A tyrosine on a helix of the cell division protein ZapA, from Cytophagia, marks this site, flanked by lysines and hydrophobic side chains. The binder is a nanobody, and both chains are numbered sequentially. All structures and binding outcomes here are computed, not measured.

Target sequence: MSQKLPCNIILGIQALALKVQPEEEFCVRKAAKLVNELVKYYEKKTNQTDPGTVMAMVALDLAMCGIKFDNELDEHLHQTQTKNSELLELINSFSN

Starting binder, the first lead: QVKLQQSGGGLVQPGGSLRLSCAASESISSFRAMGWYRQAPGNQRELVATILSFGLTFYADSVKGRFTISRDNAKNTVYLQMNNLEPGDTAVYYCNLDKMFADGDSEDYWGQGTQVTVSS

Backbone model:
Amino acid sequence: MSQKLPCNIILGIQALALKVQPEEEFCVRKAAKLVNELVKYYEKKTNQTDPGTVMAMVALDLAMCGIKFDNELDEHLHQTQTKNSELLELINSFSN
Amino acid sequence: QVKLQQSGGGLVQPGGSLRLSCAASESISSFRAMGWYRQAPGNQRELVATILSFGLTFYADSVKGRFTISRDNAKNTVYLQMNNLEPGDTAVYYCNLDKMFADGDSEDYWGQGTQVTVSS
Repeated sequence: MSQKLPCNIILGIQALALKVQPEEEFCVRKAAKLVNELVKYYEKKTNQTDPGTVMAMVALDLAMCGIKFDNELDEHLHQTQTKNSELLELINSFSN
Repeated sequence: QVKLQQSGGGLVQPGGSLRLSCAASESISSFRAMGWYRQAPGNQRELVATILSFGLTFYADSVKGRFTISRDNAKNTVYLQMNNLEPGDTAVYYCNLDKMFADGDSEDYWGQGTQVTVSS
């Protein structure tokens, strides 16, 4: 069996014929669903009918979400490292 | 549940001004879009103005240049400044805030409505 799967999706009015690794298929399909829901959302909220304009708003929305997620992950990692360092200092204080 | 409390409105002469307010029971910084709609008797509700979370604004052609949507995140309040009012602006005005979750579900929240009457 091939390692790649056919994965045909529609983003707004644009059809894409993809071949994806099996472990990626769920994420690609879920991402396509989210993009299309955001397209409908922004069309409704702005009364814009131009697909390019609507897709630009969707792209900005999702890019901002990705950047915010990266920042939250970095902050969480830093807090965990700080707490681990504090715990190590506490443990070492008992060695006397 | 988000609750929206509207204020402002009333009776005004043509050419006058009113400011509508919509106060949310929780932070408005998490909403993707905030907007104002209006409905005159016998008509469907129509979009008047929208402000997106990243600051873009959109207006119906009939109000462009006369109405301004804005927000104050510290007060959890969305505003509609209505200038140079015309009799055709007479309607019940509704604020709308909604959330769209990562799974694509959305929740719509509507204010109770505020009557604006522009009498000649």

Edits always name binder residues. The binder's Phe54 lies against the target's Tyr42, Met57, Leu60, Asp61 and Met64, and its Phe58 against Thr46, Gln48 and Met57. True or false: p.Phe54Leu with p.Phe58Arg, both in CDR2, would favor binding?

Result: False; they are predicted to disfavor it strongly. No reliable pose emerges. Removing both rings probably strips cover from a largely hydrophobic patch.

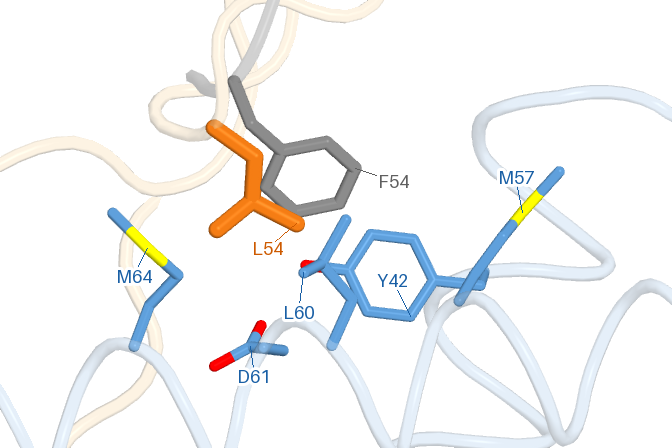
Binder edit p.Phe54Leu by the target's Tyr42, Met57, Leu60, Asp61 and Met64, with the old side chain gray, the new orange and target residues blue. Dashes in these pictures mark polar contacts in a single prediction; some don't hold up in repeat predictions, and the text doesn't count them.

Leu52 in CDR2 rests on the target's Tyr42 and Thr46, while Gly104 in CDR3 grazes its Glu37. What is expected of p.Leu52Ala with p.Gly104Tyr?

Result: Binding is likely much impaired, with no dependable pose. Alanine may leave a gap, or tyrosine may crowd the loop.

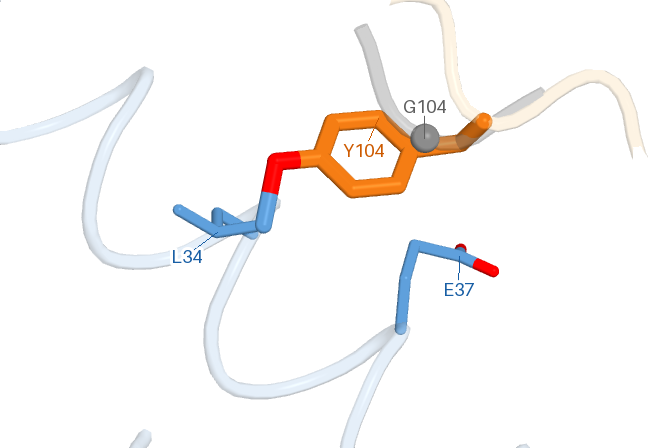
p.Gly104Tyr near the target's Leu34 and Glu37.

Asp98 in CDR3 hydrogen-bonds to the target's Tyr41 and forms a salt bridge with its Lys45; Phe58 covers its Thr46, Gln48 and Met57. What would p.Phe58Asn with p.Asp98Glu do to binding?

Result: Probably weaken it. The model cannot place this variant confidently. Glutamate keeps the charge, so its extra length or the missing ring may be responsible.

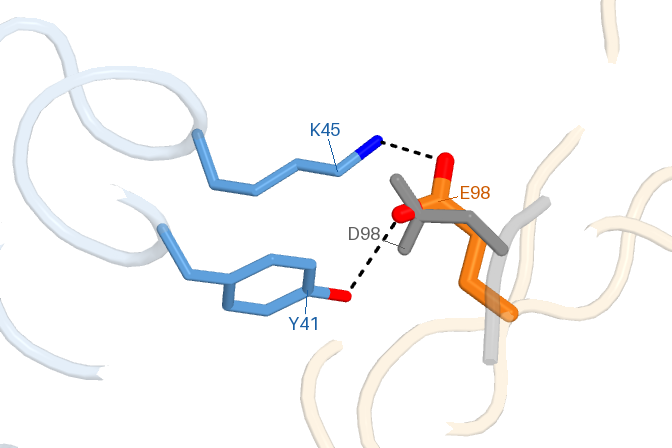
p.Asp98Glu beside the target's Tyr41 and Lys45.

Arg32 in CDR1 touches the target's Leu38 and Tyr41 and pairs with its Asp61; Leu56 in CDR2 meets its Met57. Suppose p.Arg32Gln and p.Leu56Met were present: would the binder be poorer?

Result: No, it is predicted to be about as good, and the lead stays. Gln32 keeps the Tyr41 contact and hydrogen-bonds to Tyr42, while Met56 still meets Met57. The salt bridge seems replaceable here.

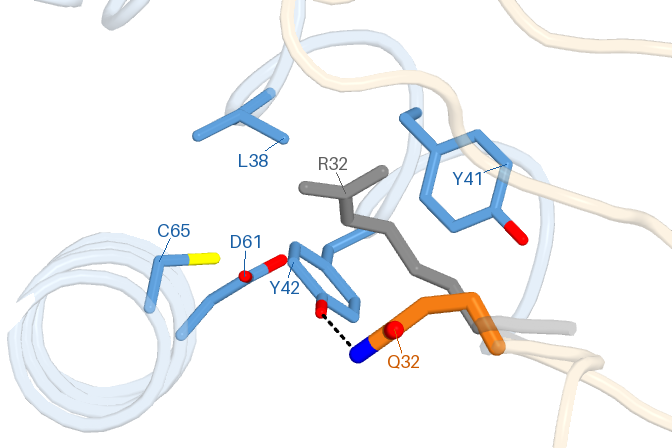
p.Arg32Gln among the target's Leu38, Tyr41, Tyr42, Asp61 and Cys65.

In CDR3, Asp103 and Asp108 only brush the target's Glu37 and Lys45, respectively. Could p.Asp103Asn with p.Asp108Leu cost some grip?

Result: Yes, the modelled grip loosens. Asn103 makes no lasting contact, Leu108 skims Lys45, and the binder's framework Leu47 leaves the target's Thr46 and Asn47. Losing negative charge near lysines may matter.

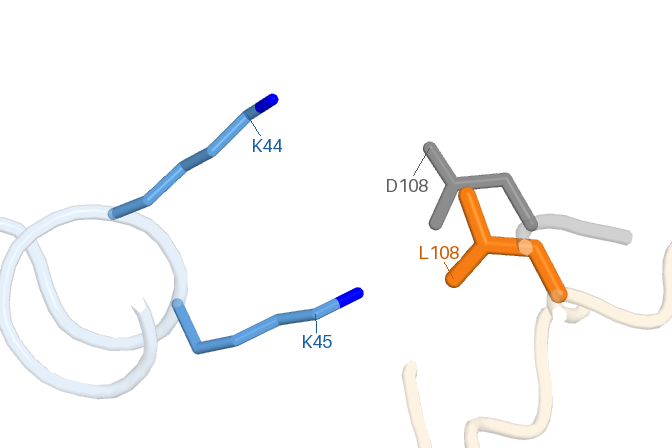
p.Asp108Leu near the target's Lys44 and Lys45.

Asp98 bonds to the target's Tyr41 and Lys45, while neighboring Lys99 has no steady partner. Would p.Asp98Gly with p.Lys99Arg tighten or loosen the grip?

Result: Tighten it, the model predicts, and this variant becomes the current lead. Both new residues hydrogen-bond to Tyr41 through their backbones. Despite the lost salt bridge, glycine may let the loop settle better.

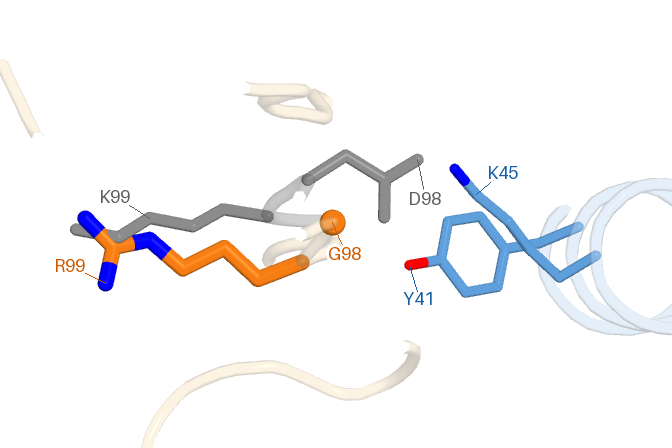
p.Asp98Gly and p.Lys99Arg by the target's Tyr41 and Lys45.

In CDR3, Met100 lies on the target's Glu37, Leu38 and Tyr41, and Ala102 just reaches its Leu34. True or false: p.Met100Phe with p.Ala102Phe would favor binding?

Result: True, as computed, and both edits join the current lead. Phe100 adds Leu34 to methionine's contacts, and Phe102 sits against Leu34 and Leu62, though Arg99 loses its hydrogen bond. The rings plausibly bury more hydrophobic surface.

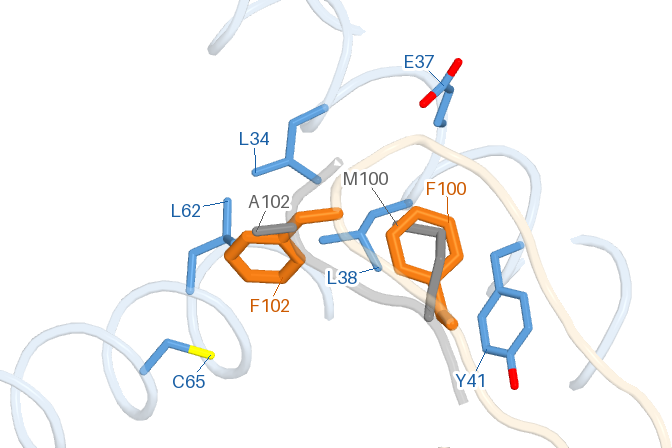
p.Met100Phe and p.Ala102Phe with the target's Leu34, Glu37, Leu38, Tyr41 and Leu62.

Thr50 in CDR2 hydrogen-bonds to the backbone of the target's Lys45, and Arg99 now only grazes its Tyr41. What is expected of p.Thr50Arg with p.Arg99Ser?

Result: Binding is likely far poorer than the current lead's, and no convincing pose appears. A long, positive side chain probably fits badly where threonine approaches the backbone.

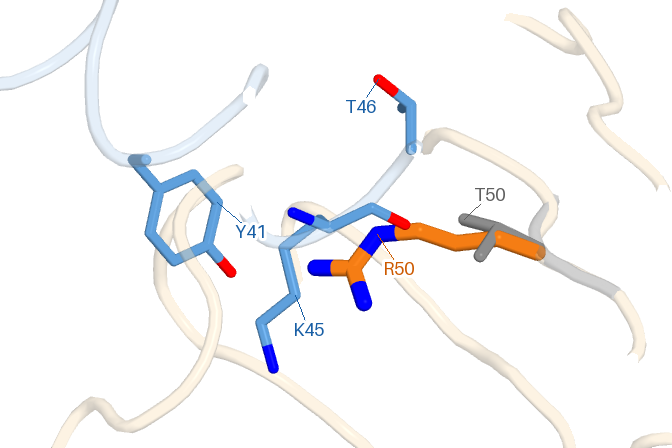
p.Thr50Arg, overlaid on the lead's pose, by the target's Tyr41, Lys45 and Thr46.

Asn96 in CDR3 hydrogen-bonds to the target's Lys45, while Asp103 has no steady contact. What would p.Asn96Tyr with p.Asp103Leu do to binding?

Result: Probably weaken it. Tyr96 leans on Lys45 without the hydrogen bond, and Leu103 scarcely reaches the target's Lys30. Packing seems a poor substitute for that bond.

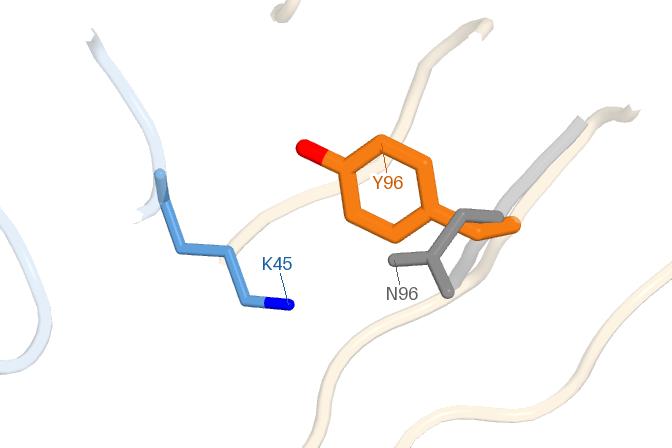
p.Asn96Tyr beside the target's Lys45.

Thr50 and Asn96 both hydrogen-bond to the target's Lys45. Suppose p.Thr50Phe and p.Asn96Ser were present: would the binder be poorer?

Result: Yes, it is predicted to be much poorer. Phe50 rests on Lys45 and Ser96 hardly touches it, so both bonds vanish. The binder's Leu47 and Leu52 also lose contacts, suggesting the ring pushes this face away.

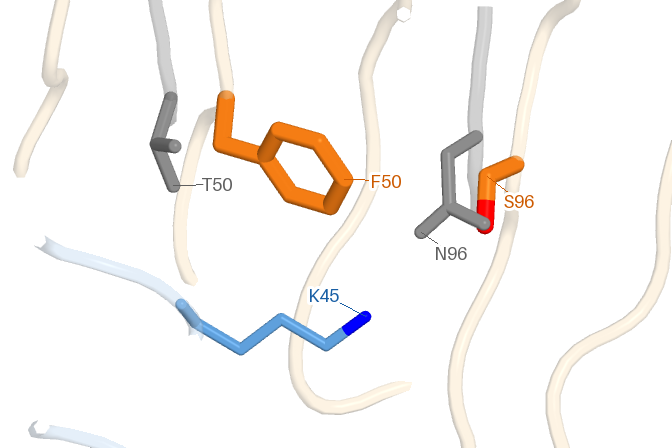
p.Thr50Phe and p.Asn96Ser around the target's Lys45.

Arg32 touches the target's Tyr41 and pairs with its Asp61; Phe102 covers its Leu34 and Leu62. Could p.Arg32Tyr with p.Phe102Gly cost some grip?

Result: Yes, the computed grip loosens. Tyr32 keeps both neighbors without the salt bridge, and Gly102 barely reaches Leu34. Since the Gln32 variant tolerated losing that bridge, the missing ring or tyrosine's bulk is a likelier cause.

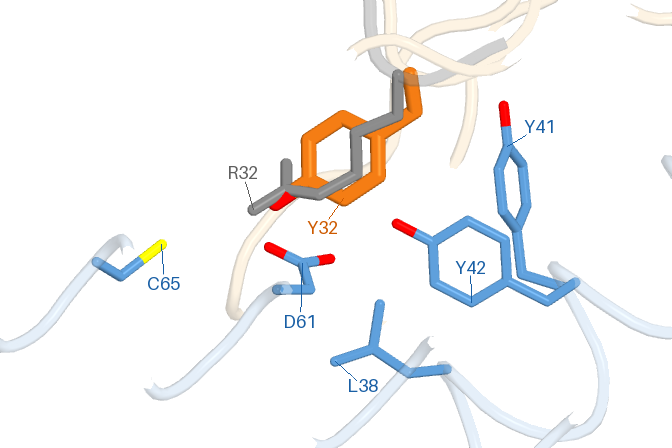
p.Arg32Tyr among the target's Leu38, Tyr41, Tyr42, Asp61 and Cys65.

Phe58 contacts the target's Thr46, Gln48 and Met57, and Phe100 its Leu34, Glu37, Leu38 and Tyr41. Would p.Phe58His with p.Phe100Trp tighten or loosen the grip?

Result: Loosen it, by prediction. His58 hydrogen-bonds to the Thr46 backbone but gives up Gln48 and Met57, and Trp100 loses Leu34. Ring shape and polarity apparently matter beyond aromaticity.

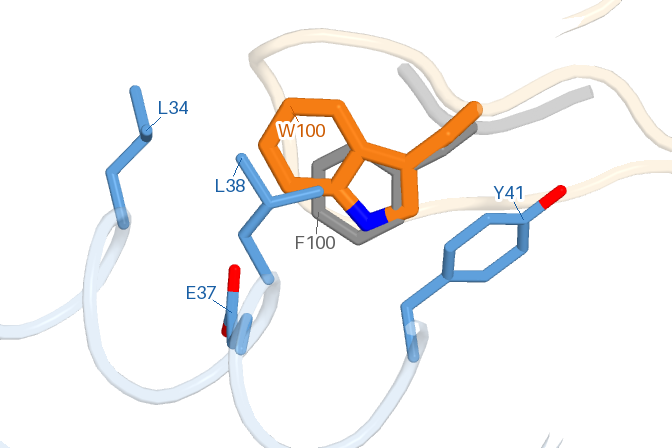
p.Phe100Trp by the target's Leu34, Glu37, Leu38 and Tyr41.

Thr50 bonds to the target's Lys45 backbone, and Leu52 now touches its Tyr42, Thr46 and Met57. True or false: p.Thr50Lys with p.Leu52Trp would favor binding?

Result: False; predicted binding falls sharply, with no trustworthy pose. Two larger side chains probably overfill this close-fitting region.

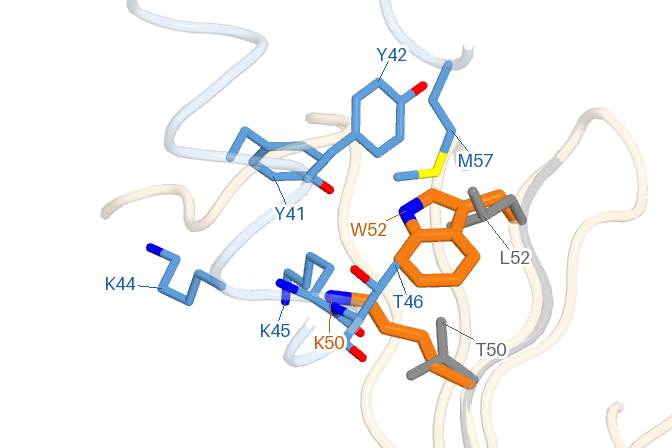
p.Leu52Trp and p.Thr50Lys, overlaid on the lead's pose, near the target's Tyr42, Lys45, Thr46 and Met57.

Arg32 pairs with the target's Asp61, and Thr50 bonds to its Lys45 backbone. What is expected of p.Arg32Trp with p.Thr50Trp?

Result: Binding is likely severely impaired, and the model finds no settled pose. Every variant enlarging position 50 fares this badly, which points there, though Trp32 may contribute.

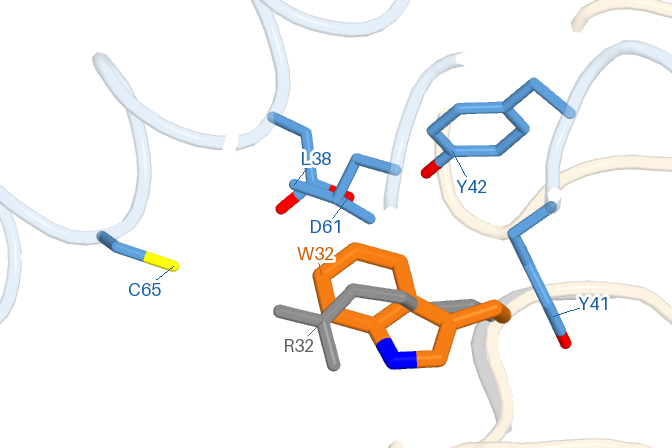
p.Arg32Trp, overlaid on the lead's pose, among the target's Leu38, Tyr41, Tyr42, Asp61 and Cys65.

Gly98 hydrogen-bonds to the target's Tyr41 through its backbone, while Phe101, also in CDR3, has no steady contact. What would p.Gly98Ser with p.Phe101Val do to binding?

Result: Probably strengthen it, and both edits enter the current lead. Ser98 keeps the backbone bond and adds hydrogen bonds to Tyr41 and Lys45. Val101 grazes the target's Glu37, while the binder's Phe102 trades Leu62 for Lys30, Lys33 and Glu37. A small hydroxyl may supply bonds without crowding the loop.

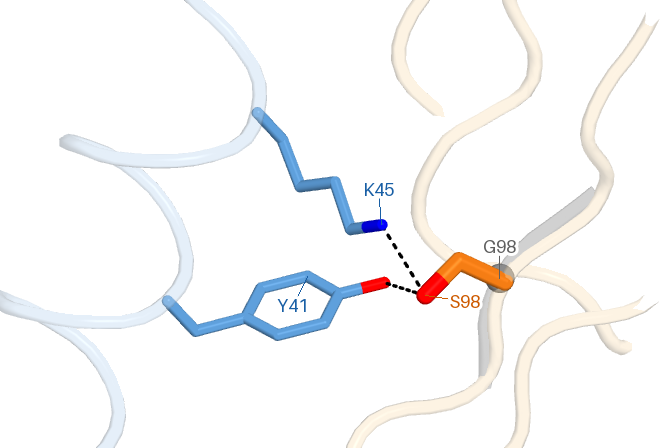
p.Gly98Ser beside the target's Tyr41 and Lys45.

Leu52 rests on the target's Tyr42 and Thr46, and Phe100 on its Leu34, Glu37, Leu38 and Tyr41. Suppose p.Leu52Tyr and p.Phe100Asn were present: would the binder be poorer?

Result: Yes, far poorer in the model, with no credible pose. Asparagine likely covers the leucines badly, and position 52 may need leucine's size, since smaller and larger replacements both accompany steep losses.

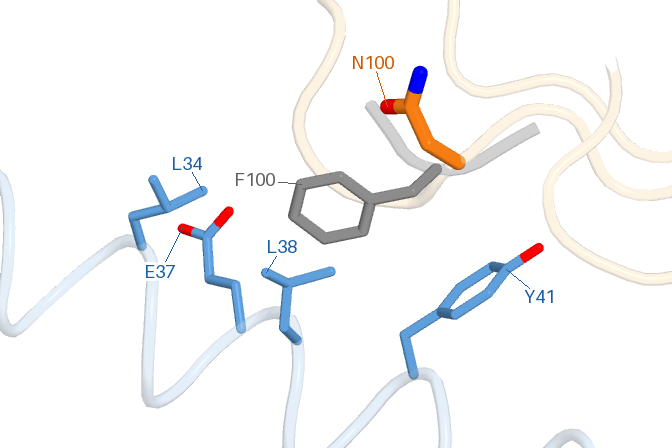
p.Phe100Asn, overlaid on the lead's pose, by the target's Leu34, Glu37, Leu38 and Tyr41.

Ala33 in CDR1 nestles against the target's Tyr41 and Lys45, while Phe100 spans its Leu34, Glu37, Leu38 and Tyr41. Could p.Ala33Leu with p.Phe100Val cost some grip?

Result: Yes, the predicted grip loosens greatly. Leu33 keeps only Lys45 and Val100 only Tyr41, and the binder's Thr50, Leu52 and Phe54 each lose a contact. Valine seems too short, and leucine may wedge the surfaces apart.

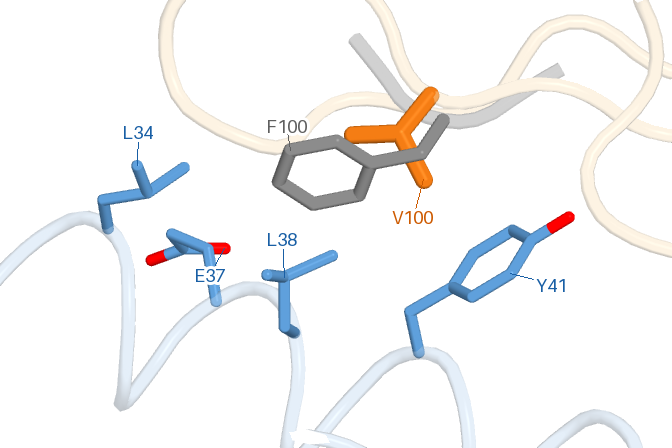
p.Phe100Val by the target's Leu34, Glu37, Leu38 and Tyr41.

Ala33 adjoins the target's Tyr41 and Lys45, and Phe58 covers its Thr46, Gln48 and Met57. Would p.Ala33Arg with p.Phe58Tyr tighten or loosen the grip?

Result: Loosen it markedly, the model predicts, leaving no reliable pose. Arginine probably brings unwelcome bulk and charge beside Lys45, though the added hydroxyl may also hurt.

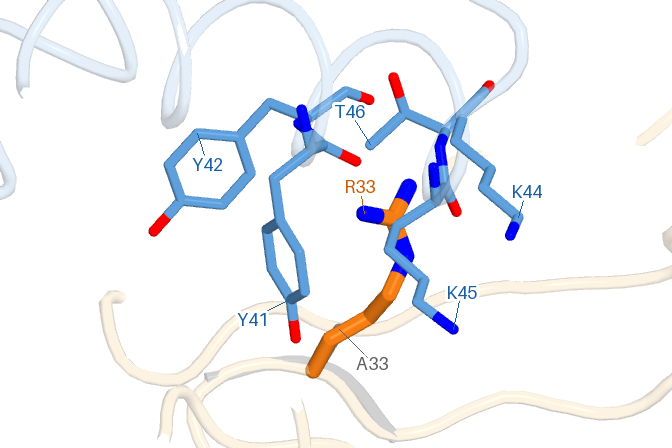
p.Ala33Arg, overlaid on the lead's pose, near the target's Tyr41, Tyr42, Lys44, Lys45 and Thr46.

The best design overall carries p.Asp98Ser, p.Lys99Arg, p.Met100Phe, p.Phe101Val and p.Ala102Phe, all in CDR3. It is predicted to bind far better than the start, with moderate confidence in the interface.

Final binder: QVKLQQSGGGLVQPGGSLRLSCAASESISSFRAMGWYRQAPGNQRELVATILSFGLTFYADSVKGRFTISRDNAKNTVYLQMNNLEPGDTAVYYCNLSRFVFDGDSEDYWGQGTQVTVSS

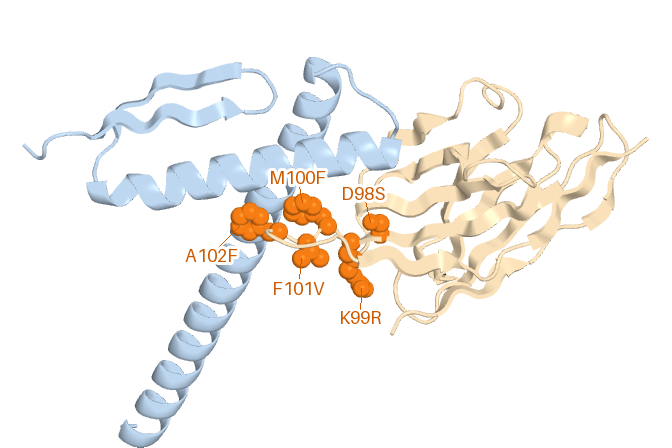
The final complex, target pale blue and binder pale orange, with side chains that differ from the start as orange spheres.

What does this target want? Edits came in pairs, so individual preferences are inferred. Around the target's Tyr41 and Lys45, the predictions favor a tiny Ala33 and compact hydrogen-bonding residues: Thr50, Asn96 and Ser98. They favor Phe100 and Phe102 along the helix bearing its Leu34 and Leu38, and Leu52, Phe54 and Phe58 over the patch around its Tyr42, Thr46 and Met57. The binder's Asp103 and Asp108, which finally pair with the target's Lys33 and Lys45, appear worth keeping, and position 32 seems to accept arginine or glutamine. The predictions disfavor bulk or positive charge at binder positions 33 and 50, resizing Leu52, and replacing those phenylalanines, even with other rings.